Mutations in a minibinder against YjcQ

The target was the YjcQ protein from Coriobacteriia, possibly a single domain of it.

Target sequence: MANDDMHVIMYKILAYLYDCMKKGEEPQNSMISYDSDLLGIPAAYWNQIMAQMVELGLVKGIAVRYYDNSPTVLISKPYVTLEGVQFMQENSMMSKALKFLKESKAALPFI

Starting binder sequence: DKTKFTKREEKLFKKAGKQIEKEAKAYAKRNGFSEKEAKEFAEIVRALFIIMKKRYLKRKAAQ

None of these binders was made or assayed, and all structures and effects on binding are predictions.

The first step combined A24R and I51Y. Binder A24 had touched target F100, and I51 had rested against target A15, Y16 and D19. The pair was predicted to weaken binding greatly and was discarded. Y51 met target K12 and L38 instead and the binder shifted, suggesting that the ring did not fit the isoleucine's site.

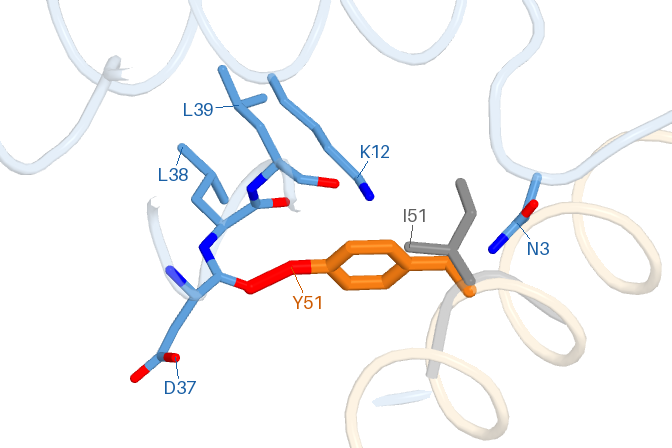
I51Y near target K12 and L38, with the old binder overlaid on the new pose, the old side chain gray, the new one orange and target residues blue. The close-ups each come from a single predicted structure, whose polar contacts are dashed; some don't hold up in repeat predictions, and the text doesn't count them.

Step two introduced I50K and K58A. Binder I50 had contacted target L38, while K58 had a salt bridge to target E25. This variant was far inferior by the score. K50 hydrogen-bonded to the backbone of target D37 and A58 had no lasting partner, probably a poor exchange for a hydrophobic contact and a charge pair.

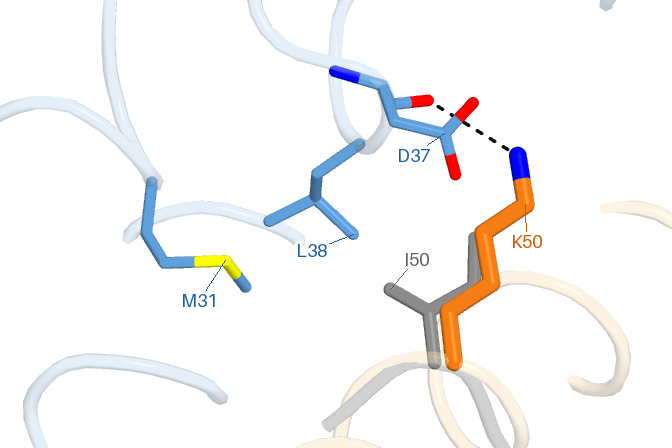
I50K beside target M31, D37 and L38.

In step three, L12Q changed a residue that grazed target F110, and F33Y one that lay against target M93 and K96. Predicted binding was essentially unchanged, so the starting design remained the baseline. Q12 settled against F110 and Y33 kept M93, while gains and losses elsewhere apparently balanced.

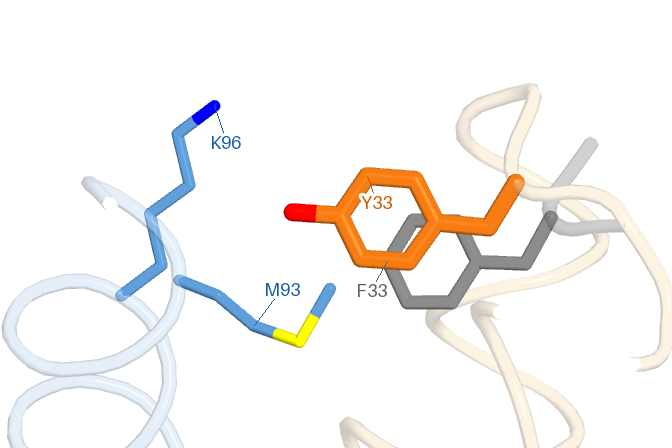
F33Y beside target M93 and K96.

Step four made I20F, L48M, I50K and R55Q. On the target, I20 had touched L101, A106 and A107, L48 had touched A97 and L98, I50 had met L38, and R55 had paired with D19 and E25. Much weaker binding was predicted. F20 and M48 broadened their contacts, but K50 left L38 and Q55 traded salt bridges for hydrogen bonds, losses that may have outweighed the added packing.

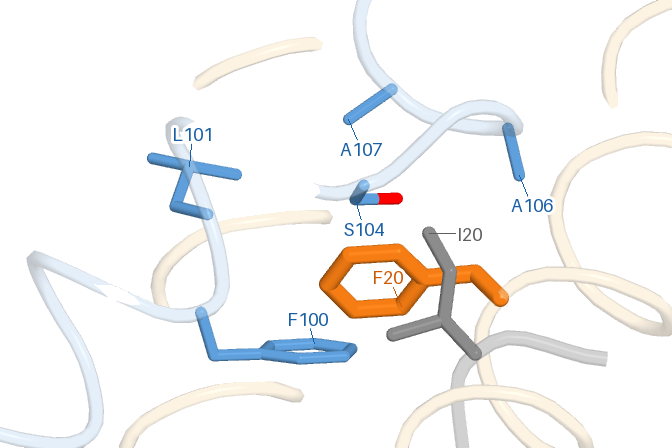
I20F among target F100, L101, A106 and A107.

Step five paired L48Y and K54H in the second helix. L48 had lain on target A97 and L98, while K54 had hydrogen-bonded to target Q28 and touched M31. The pair was predicted to strengthen binding and became the baseline. Y48 additionally reached target A15 and M94, and H54 hydrogen-bonded to target Y16 while contacting Q28 and M31. Both rings plausibly filled the interface more fully, though neither was tried alone.

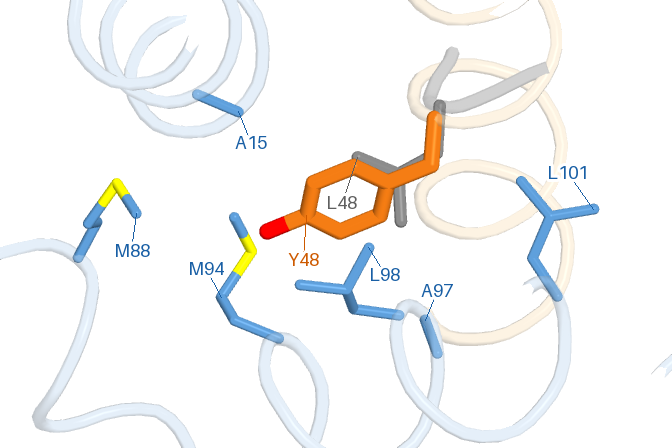
L48Y among target A15, M94, A97 and L98.

Step six brought K25Y, F33Y, E43D and R55N. K25 had lacked a stable partner, F33 had touched target M93, E43 had engaged target A2, N3 and K12, and R55 had paired with target D19 close to K23. The result was superior by the score, and all four mutations entered the baseline. Y25 reached target M1, while Y33 and D43 kept the earlier contacts. N55 hydrogen-bonded to D19 without placing a positive charge beside K23, so relief of repulsion may have contributed.

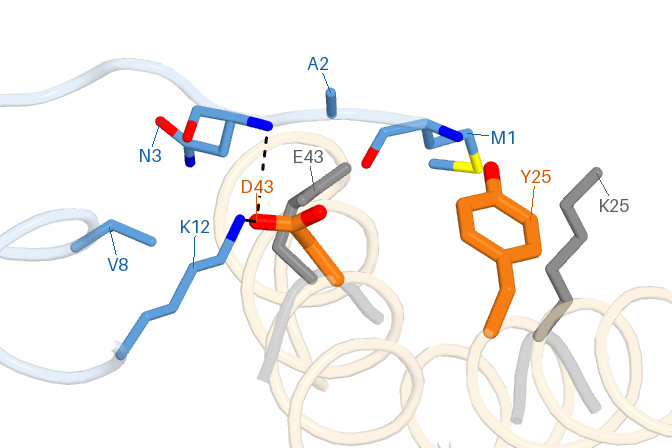
E43D and K25Y near target M1, A2, N3 and K12.

Step seven tried the reversions D43E and Y48L. D43 had bonded to target K12 and the N3 backbone, and Y48 had spanned target A15, M94, A97 and L98. Together they were predicted to weaken binding. E43 kept the salt bridge but lost the backbone bond, and L48 fell short of A15 and M94, consistent with the tyrosine's reach being useful.

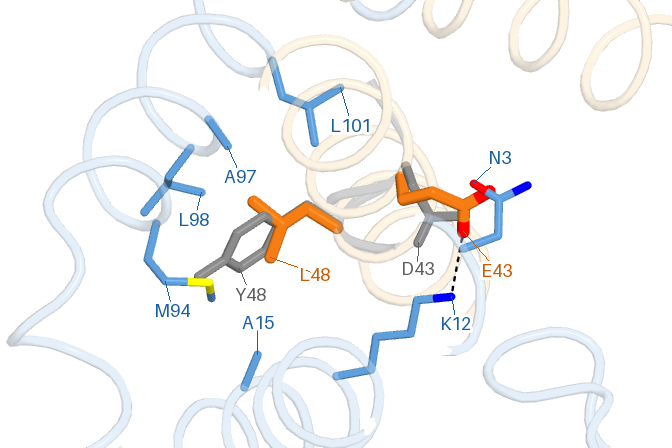
Y48L and D43E with target N3, K12, A15 and M94.

In step eight, D43E, facing target N3 and K12, accompanied V45M, whose valine had sat against target A97 and F100. By the score, this design was far inferior. E43 again lost the backbone bond, and M45 extended to target L101, which binder F49 no longer touched. The longer methionine may have crowded its neighbours.

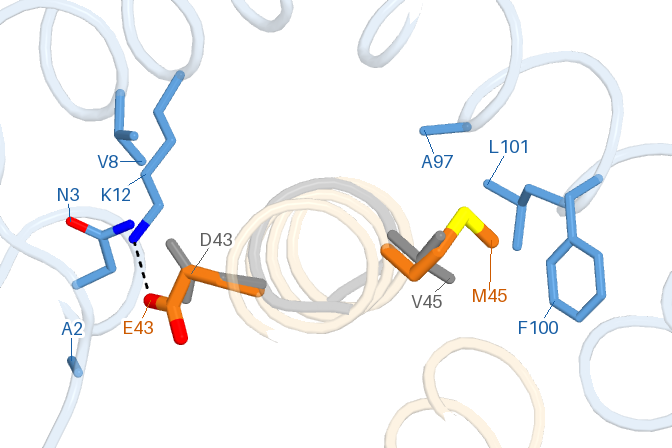
D43E and V45M with target K12, A97, F100 and L101.

Step nine combined A16L, D43K, V45M and Y48M, at positions whose target partners had included F110, K12, F100 and M94, respectively. A large weakening of binding was predicted. L16 kept F110, but K43 paired with target D4 instead, M45 again reached target L101, and M48 left target M94, A97 and L98. Reversing the charge near K12 and removing the ring were both plausible costs.

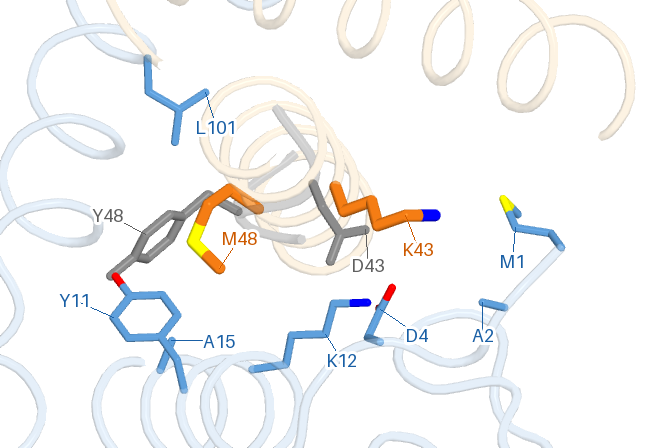
Y48M and D43K with target D4, Y11, K12, A15 and L101.

Step ten made D43G and K58R, replacing the salt-bridge partners of target K12 and E25, respectively. The variant was about level with the baseline by the score and was not adopted. G43 only brushed K12, while R58 kept E25 and bonded to the backbone of target E26. Either the aspartate was dispensable or new contacts compensated.

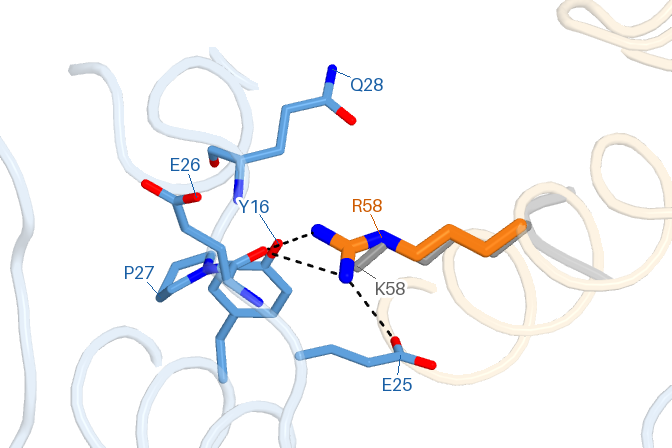
K58R beside target E25 and E26.

Step eleven introduced E23I, Y48F, N55R and K58A. The old residues' target partners had included F100, M94, D19 and E25, respectively. The set was predicted to weaken binding sharply. I23 and F48 preserved their contacts, so the likelier causes were the lost E25 salt bridge and R55, which paired with D19 but returned a positive charge beside target K23.

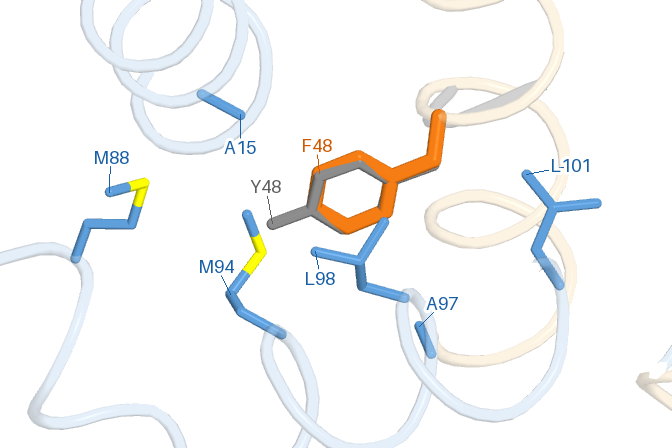
Y48F among target A15, M94, A97 and L98.

Step twelve comprised Y27R, E37A, F41S and I50M. On the target, Y27 had touched F100, E37 had met M93, F41 had covered M93, K96, A97 and F100, and I50 had contacted D37 and L38. The score placed this variant far below the baseline. R27 gained a salt bridge to target E103 and M50 kept its partners, but A37 scarcely reached M93 and S41 retained only that residue. Losing the phenylalanine's broad hydrophobic face was a likely cause.

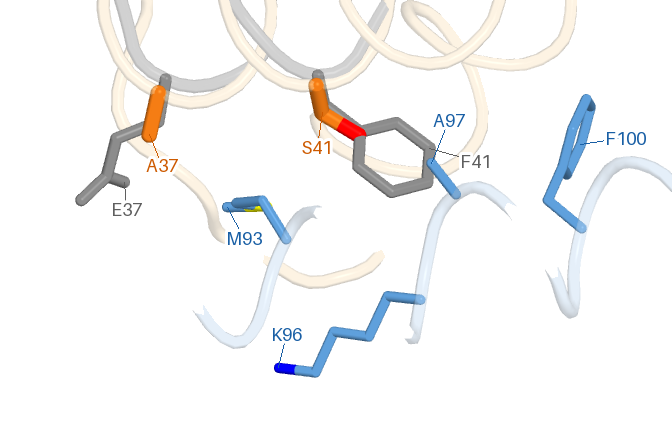
F41S and E37A with target M93, K96, A97 and F100.

Step thirteen made I20A, R46H, F49L and H54S. I20 and F49 had shared target L101, while R46 had hydrogen-bonded to the backbone of target D37, and H54 to target Y16. The design was inferior by the score. L49 still met L101, but A20 made only glancing contacts and both hydrogen bonds disappeared, suggesting that the shorter side chains could not span the interface.

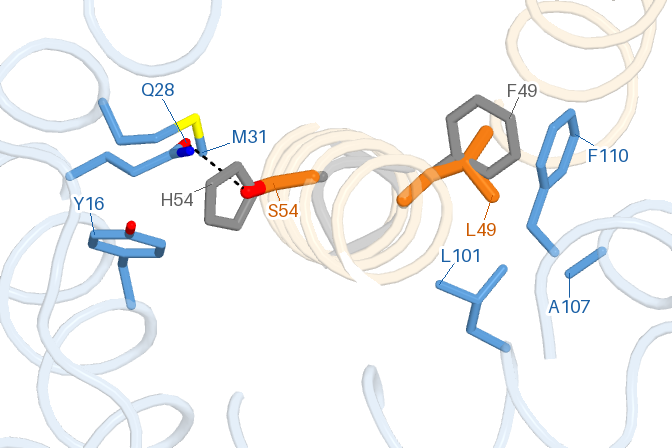
H54S and F49L with target Y16, M31, L101 and A107.

Step fourteen combined F13K, E40Q, F49L and K58A, where the binder had contacted target F110, V8 and M93, L101, and E25, respectively. Binding was predicted to weaken greatly. Of these positions only A58 lost its partner, although binder A16 and I20 also shed contacts. Every variant containing K58A had fared much worse, which implicated the salt bridge without isolating it.

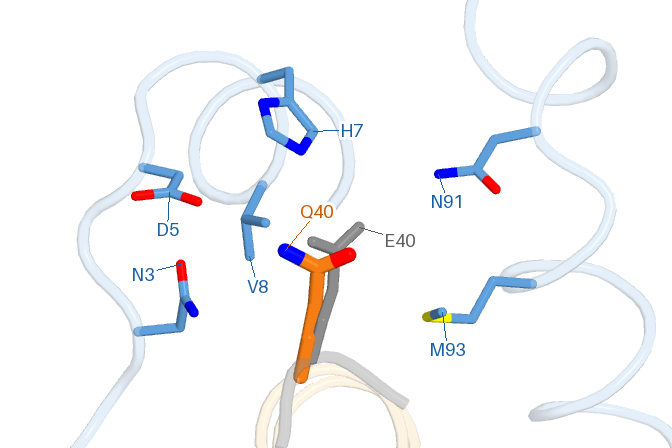
E40Q near target D5, V8 and M93.

In step fifteen, E37L and E40L replaced glutamates lying against target M93, with E40 also touching target V8 near the like-charged D5. Predicted binding hardly moved, and the baseline was kept. The leucines maintained the packing and L40 added target N3, suggesting that neither position required a charge.

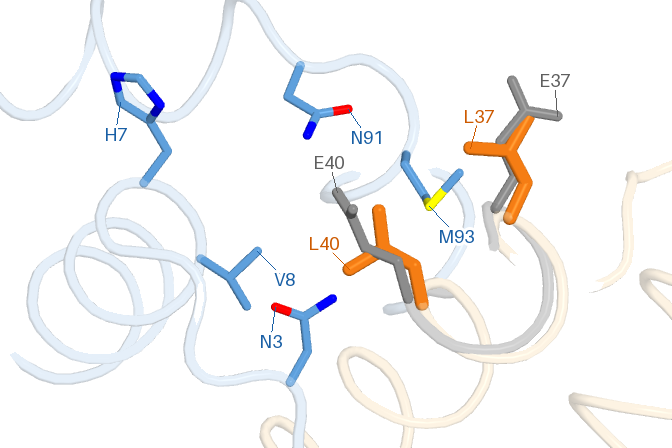
E40L and E37L with target N3, V8 and M93.

Step sixteen paired F13Y and D43W. F13 had touched target F110, and D43 had bonded to target N3 and K12. The variant was comparable by the score and was not retained. Y13 kept F110, while W43 lay along target M1, A2 and N3, packing that perhaps offset the lost salt bridge.

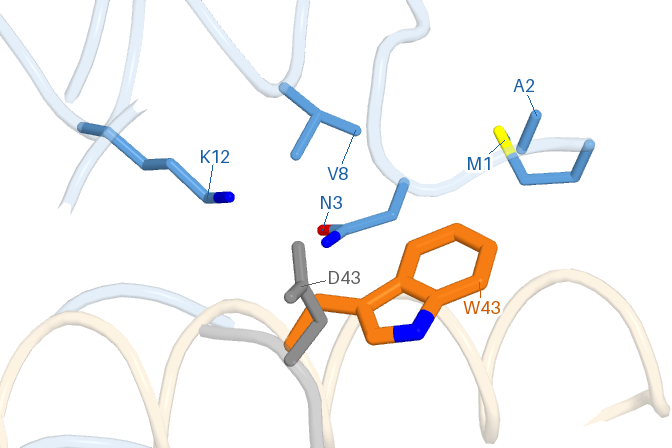
D43W beside target M1, A2, N3 and K12.

The best design was therefore that of step six, which carried K25Y, F33Y, E43D, L48Y, K54H and R55N. It was superior to the start by the score, and its interface was predicted with confidence.

Final binder sequence: DKTKFTKREEKLFKKAGKQIEKEAYAYAKRNGYSEKEAKEFADIVRAYFIIMKHNYLKRKAAQ

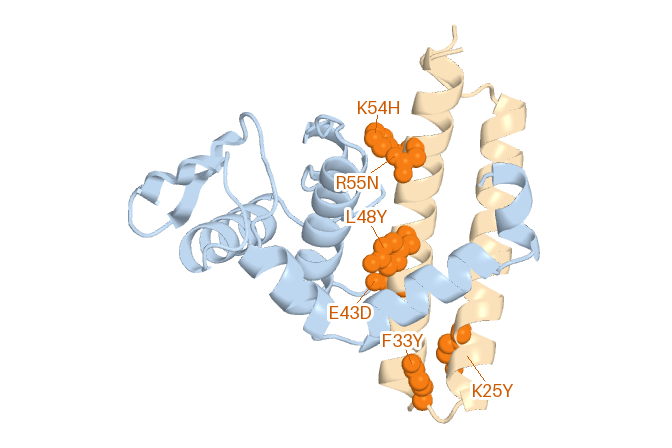
The final complex, with the target pale blue, the binder pale orange and side chains that differ from the start as orange spheres.

Although mutations were never tried singly, the predictions favored a hydrophobic binder face, with I20, F41, V45 and Y48 against the target surface from M93 to A107, and I50 and I51 against target L38 and A15, respectively. Around it, they favored binder H54 bonded to target Y16, a neutral hydrogen-bonding residue at 55 near target D19 and K23, and a positive residue at 58 for target E25. Binder positions 37 and 40 tolerated leucine, and 43 accepted aspartate, glycine or tryptophan. They disfavored designs with lysine at 43 or 50, bulkier residues at 45 or 51, or small ones at 20, 41, 54 or 58.